The target was a carboxymuconolactone decarboxylase family protein from Chloroflexia, possibly a single domain of it. Its binding site was mostly helical, with small glycines and aromatic residues among positively charged side chains.

Target sequence: MSLRIDYTKSQQAIYRAMGGVGKAIKDTGLELSLIELVNIRASQINGCAYCLSLHIPDALKTGITQEQIDLVSAWEECGDLFTDREQAALRWTEHNTCIADTGHDDEAWAAVTAVFSEDEAMALTWAIAAINTWNRIAVPMRRPIRRVGA

Starting design, a 91-residue minibinder: GILEGLSDEQKYDFLEDALFEVLIDNPEYQHYIENVFDMLEEFYDLAKEDDDLEEIVNNVKDPDAKEVGRKLLKYEKEGRLEELAEKARRR

All structures and binding effects described here were predicted by computation rather than measured. The binder met the target through its first two helices and the loop between them.

## Trial 1: I33->V/F37->E

The paired edits I33->V/F37->E were strongly disfavored by the calculation. In the parent sequence, initially the starting design, these helix 2 residues covered adjoining target surfaces: I33 lay against Y15, G19 and W134, and F37 against G19, G20 and K23. The variant could not be placed reliably. Both edits reduced nonpolar surface, but their effects could not be separated.

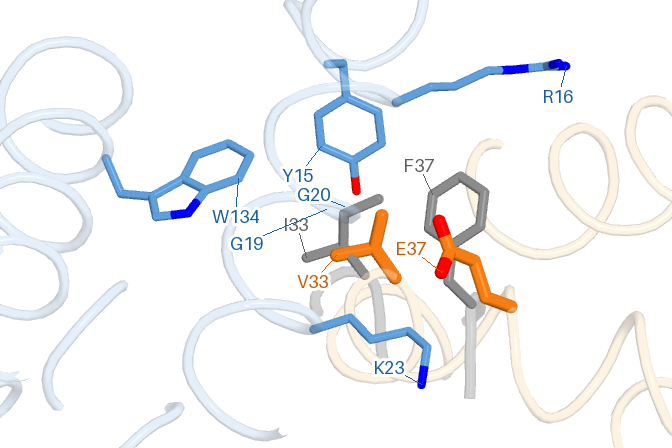
I33->V/F37->E near target Y15, G19, G20, K23 and W134, with old side chains in gray, new ones in orange and target residues in blue. Each close-up shows one of several predicted models, with close polar atoms joined by dashes; the text follows the consensus of the predictions, so the two can differ.

## Trial 2: I33->W

I33->W was predicted to be severely damaging. No dependable binding geometry emerged. The indole was probably too bulky for the space isoleucine filled among target Y15, G19 and W134.

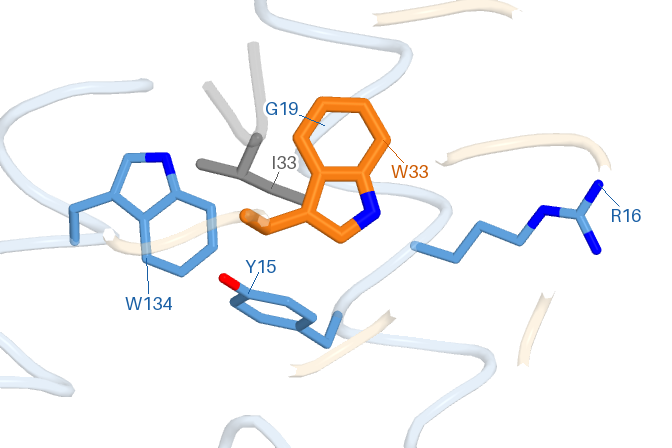
I33->W beside target Y15, R16, G19 and W134.

## Trial 3: D17->E

D17->E, in helix 1, was predicted to be tolerated but was not adopted. The longer acid kept the salt bridge to target R16, suggesting that this flexible arginine could accommodate either length. Elsewhere, binder N35 lost its hydrogen bond to target K26.

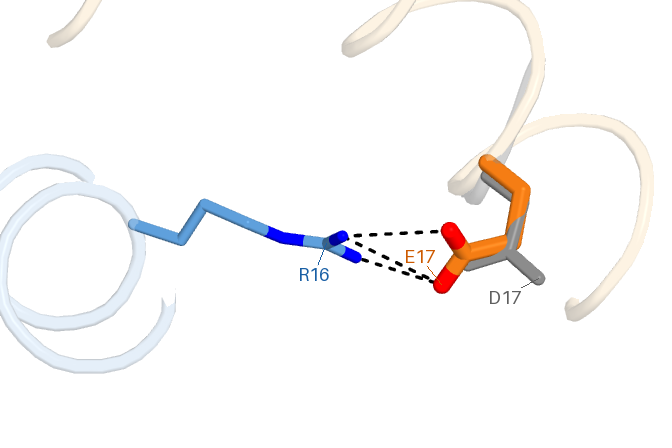
D17->E with target R16.

## Trial 4: F37->M

The calculation disfavored F37->M. Methionine still touched target K23 but no longer covered G19 and G20, and the bond from binder N35 to target K26 disappeared. Glycines leave a helix backbone exposed, and a flat ring probably covered it better than a thin, flexible chain.

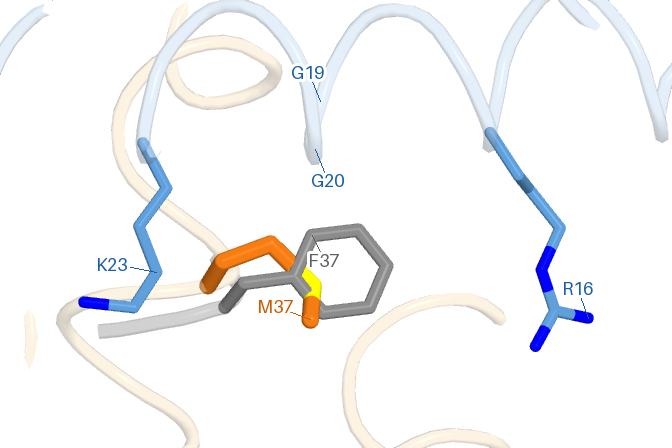
F37->M near target R16, G19, G20 and K23.

## Trial 5: P27->Q

P27->Q made no appreciable difference to predicted binding and was not retained. The binder's loop proline had only grazed target R146, and glutamine found no lasting partner, consistent with a peripheral position.

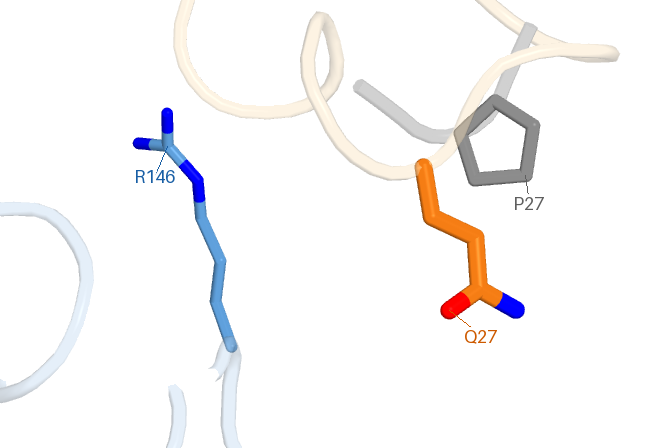
P27->Q next to target R146.

## Trial 6: Q30->P/I33->H

Together, Q30->P/I33->H were predicted to be damaging. In the binder loop, proline rested against target R146 but could not replace glutamine's hydrogen bond to R143. Histidine contacted target Y15 and Y50, abandoning G19 and W134. The binder shifted, its F20 reaching target Y15 and its E34 losing a backbone hydrogen bond with target K26. Either edit could have been responsible.

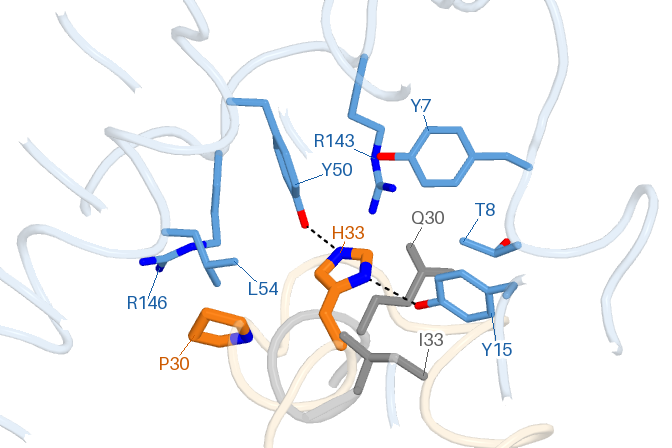
Q30->P/I33->H among target Y15, Y50, L54, R143 and R146.

## Trial 7: I33->S

The calculation strongly disfavored I33->S. The modelled placement of the binder became uncertain. Small, polar serine presumably could not replace isoleucine's hydrophobic contact with target Y15 and W134.

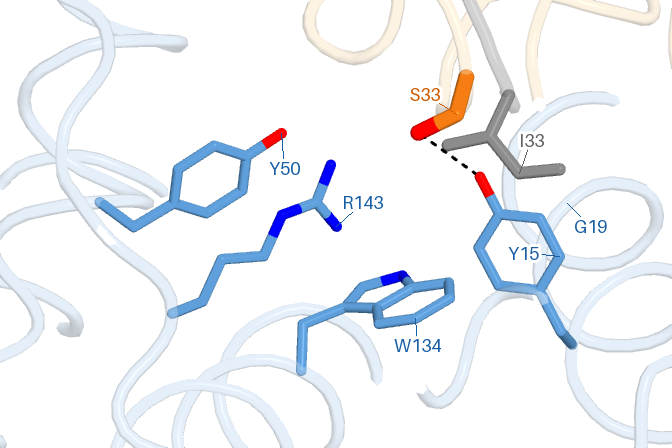
I33->S near target Y15, G19, Y50 and W134.

## Trial 8: D38->S

D38->S, in helix 2, was predicted to be tolerated, and the parent sequence was kept. Aspartate had formed salt bridges with target K23 and K26 while sitting close to the like-charged D27. Serine merely brushed K23, and binder E34 lost its backbone bond with target K26. Relief of repulsion may have offset the lost attraction.

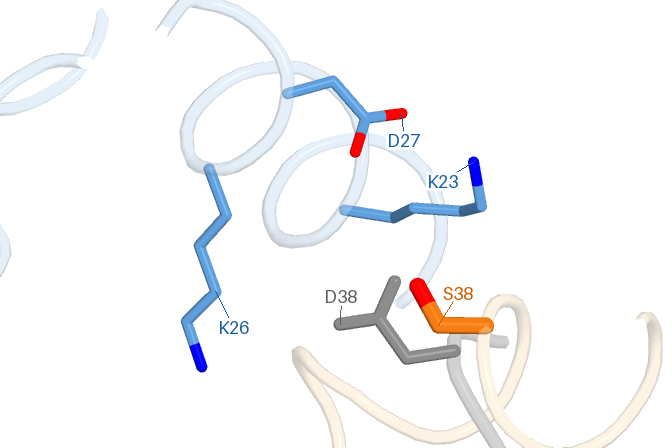
D38->S facing target K23, K26 and D27.

## Trial 9: Q30->T/E41->W

Q30->T/E41->W was predicted to be highly damaging. Binder Q30 had hydrogen-bonded to target R143, and E41, in helix 2, had paired with target K23. Threonine has less reach and tryptophan no charge, but without a trustworthy model of the complex, neither edit could be singled out.

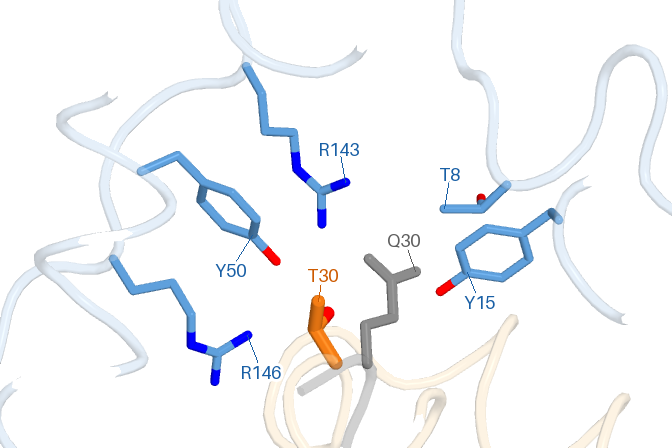
Q30->T near target Y50, R143 and R146, with the variant superposed on the earlier design's pose.

## Trial 10: I33->L

I33->L was disfavored by the calculation. The binder's position against target Y15, G19 and W134 was no longer well defined. Leucine matches isoleucine in size and hydrophobicity but branches differently, so this result, with those for tryptophan and serine, suggested a need for a particular shape.

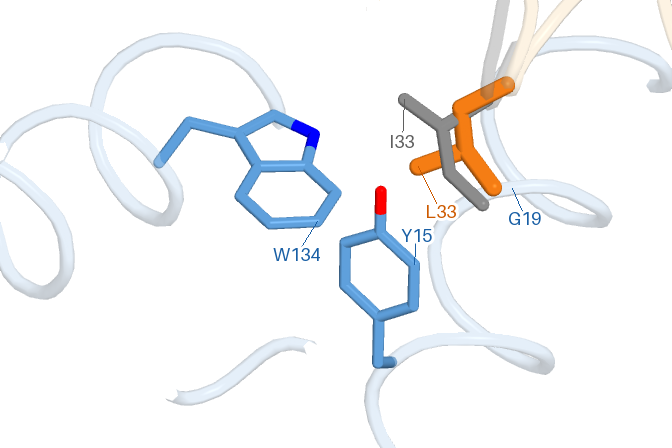
I33->L beside target Y15, G19 and W134.

## Trial 11: F20->V

The calculation heavily disfavored F20->V, in helix 1. Phenylalanine had lain against target R16, and the variant yielded no credible arrangement. An aromatic face suits arginine's flat, charged end, an interaction that the shorter valine probably could not replace.

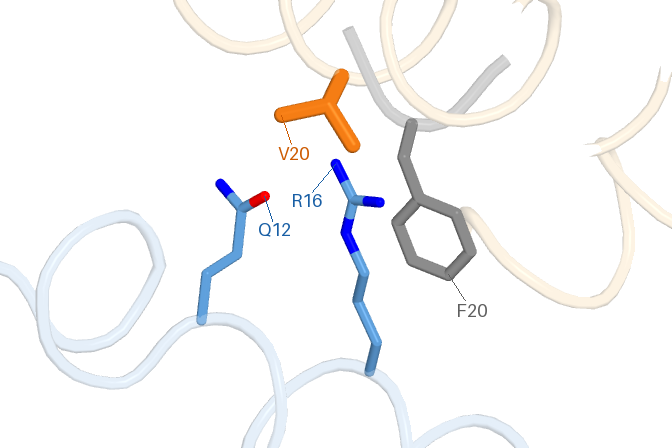
F20->V near target Q12 and R16.

## Trial 12: E34->D

E34->D, in helix 2, was predicted to be advantageous and entered the parent sequence. Aspartate kept the contact with target G22 and the backbone hydrogen bond with K26, but gave up the hydrogen bond to W134. Binder F20 gained contact with target Y15. The shorter side chain may have let the binder settle more snugly, although the contacts did not establish this.

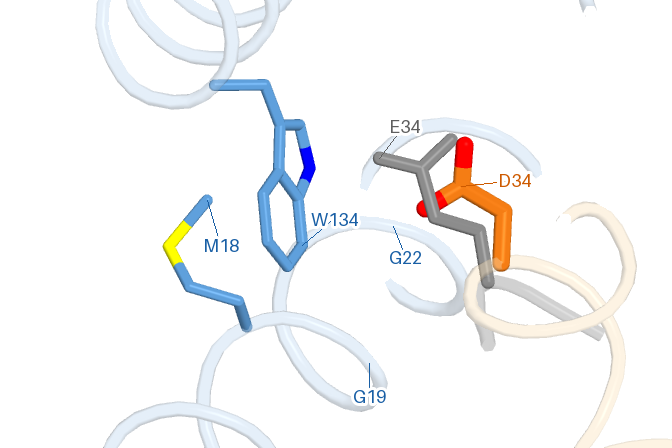
E34->D with target M18, G19, G22 and W134.

## Trial 13: N35->D/F37->Y

The calculation favored N35->D/F37->Y, and both edits were carried forward. At binder position 35, in helix 2, a hydrogen bond to target K26 became a salt bridge. Tyrosine preserved the ring's coverage of target G19, G20 and K23. The added charge pairing was a plausible source of the gain, but neither edit was tested alone.

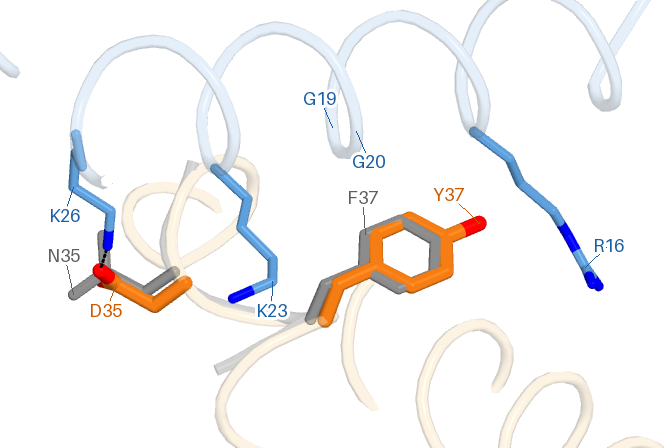
N35->D/F37->Y near target G19, G20, K23 and K26.

## Trial 14: D38->Q

D38->Q was favored by the calculation and joined the parent sequence. Glutamine gave up the salt bridges to target K23 and K26 but escaped repulsion from D27 and, unlike serine, stayed well seated against K23. That combination may explain the gain, although serine was tested before binder D35 offered K26 another acid. Elsewhere, binder Q30 lost a hydrogen bond that the parent had made to target Y50, and binder D34 lost its backbone bond with target K26.

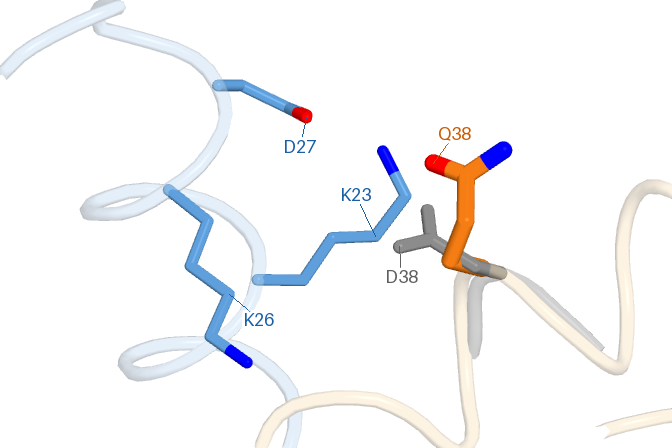
D38->Q facing target K23, K26 and D27.

## Trial 15: D34->Y

D34->Y was predicted to be severely damaging. Tyrosine left target G22 to lie against H55 and W134, hydrogen-bonding to H55. Binder Q30 regained its bond to target Y50, while binder Q38 lost contact with target K23. The new contacts did not compensate, perhaps because the bulky ring hindered the close approach of helix 2.

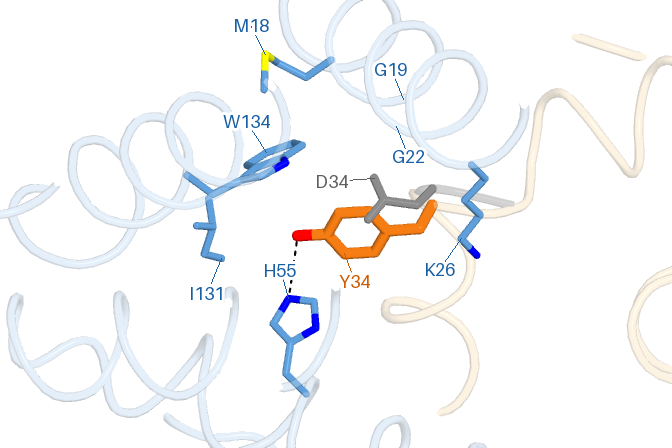
D34->Y among target G22, K26, H55 and W134.

## Trial 16: E16->D/I24->Y

The calculation strongly disfavored the helix 1 pair E16->D/I24->Y. Aspartate kept the salt bridge to target R16. Isoleucine had nestled against target T8, K9, Q12 and Y15, whereas tyrosine lost Y15 and hydrogen-bonded to the T8 backbone. The binder moved, forming new contacts from its Y12, I33 and D34 to target K23, T8 and Y50, respectively. However, binder I33 left target Y15 and G19, and binder Q30 released target R143. The larger ring may have forced this displacement, but its effect was not isolated.

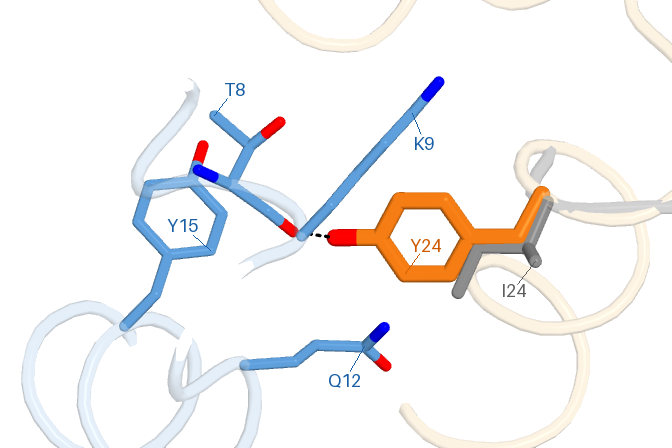
I24->Y near target T8, K9, Q12 and Y15, with the old binder superposed on the new pose.

## Trial 17: D17->N/I24->L

D17->N/I24->L was also predicted to be highly damaging. Asparagine reduced the salt bridge with target R16 to a hydrogen bond, and leucine kept target T8, Q12 and Y15 but lost K9. In helix 2, binder Q38 and E41 both disengaged from target K23. Weaker charge pairing and an altered fit could each have contributed.

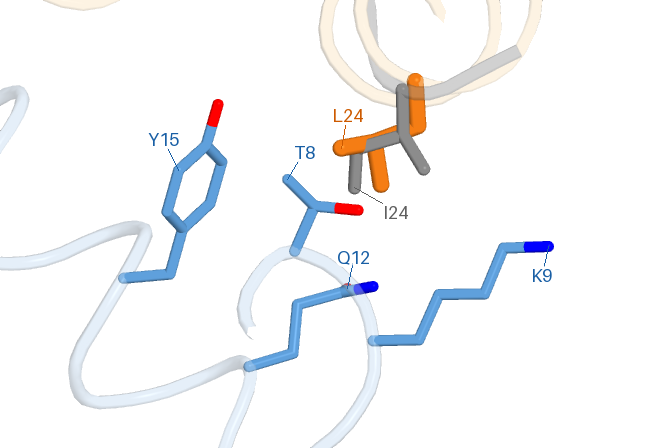
D17->N/I24->L at position 24, with target T8, K9, Q12 and Y15.

## Final design and target preferences

The best design carried E34->D/N35->D/F37->Y/D38->Q. The calculation strongly favored it over the starting design and modelled its interface with confidence.

Final sequence: GILEGLSDEQKYDFLEDALFEVLIDNPEYQHYIDDVYQMLEEFYDLAKEDDDLEEIVNNVKDPDAKEVGRKLLKYEKEGRLEELAEKARRR

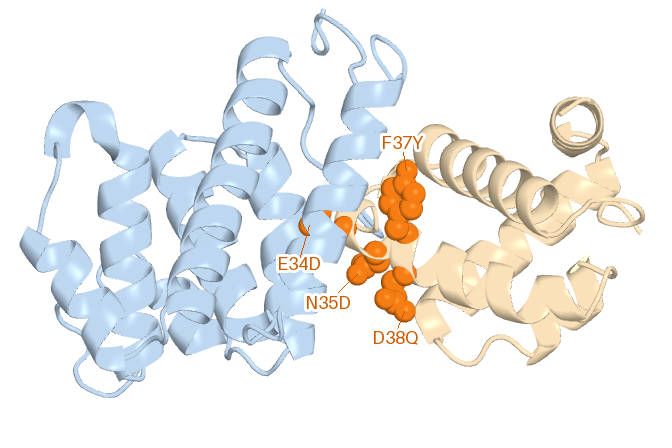
The final complex, with the target in pale blue, the binder in pale orange and side chains differing from the start as orange spheres.

The predictions favored a closely fitted nonpolar center: isoleucine at binder position 33 against target Y15, G19 and W134, an aromatic ring at 37 over G19 and G20, and phenylalanine at 20 against Y15 and R16. Binder I24 and Q30 also appeared worth keeping, although they were changed only in paired edits.

Around this center, the favored design placed acids at binder positions 16 and 17 for target R16, at 35 for K26 and at 41 for K23. Short aspartate was preferred at 34, beside target G22, and neutral glutamine at 38, where an acid approached target D27. The predictions argued against changing the size or branching of residue 33, removing the rings at 20 or 37, or placing a bulky aromatic at 34.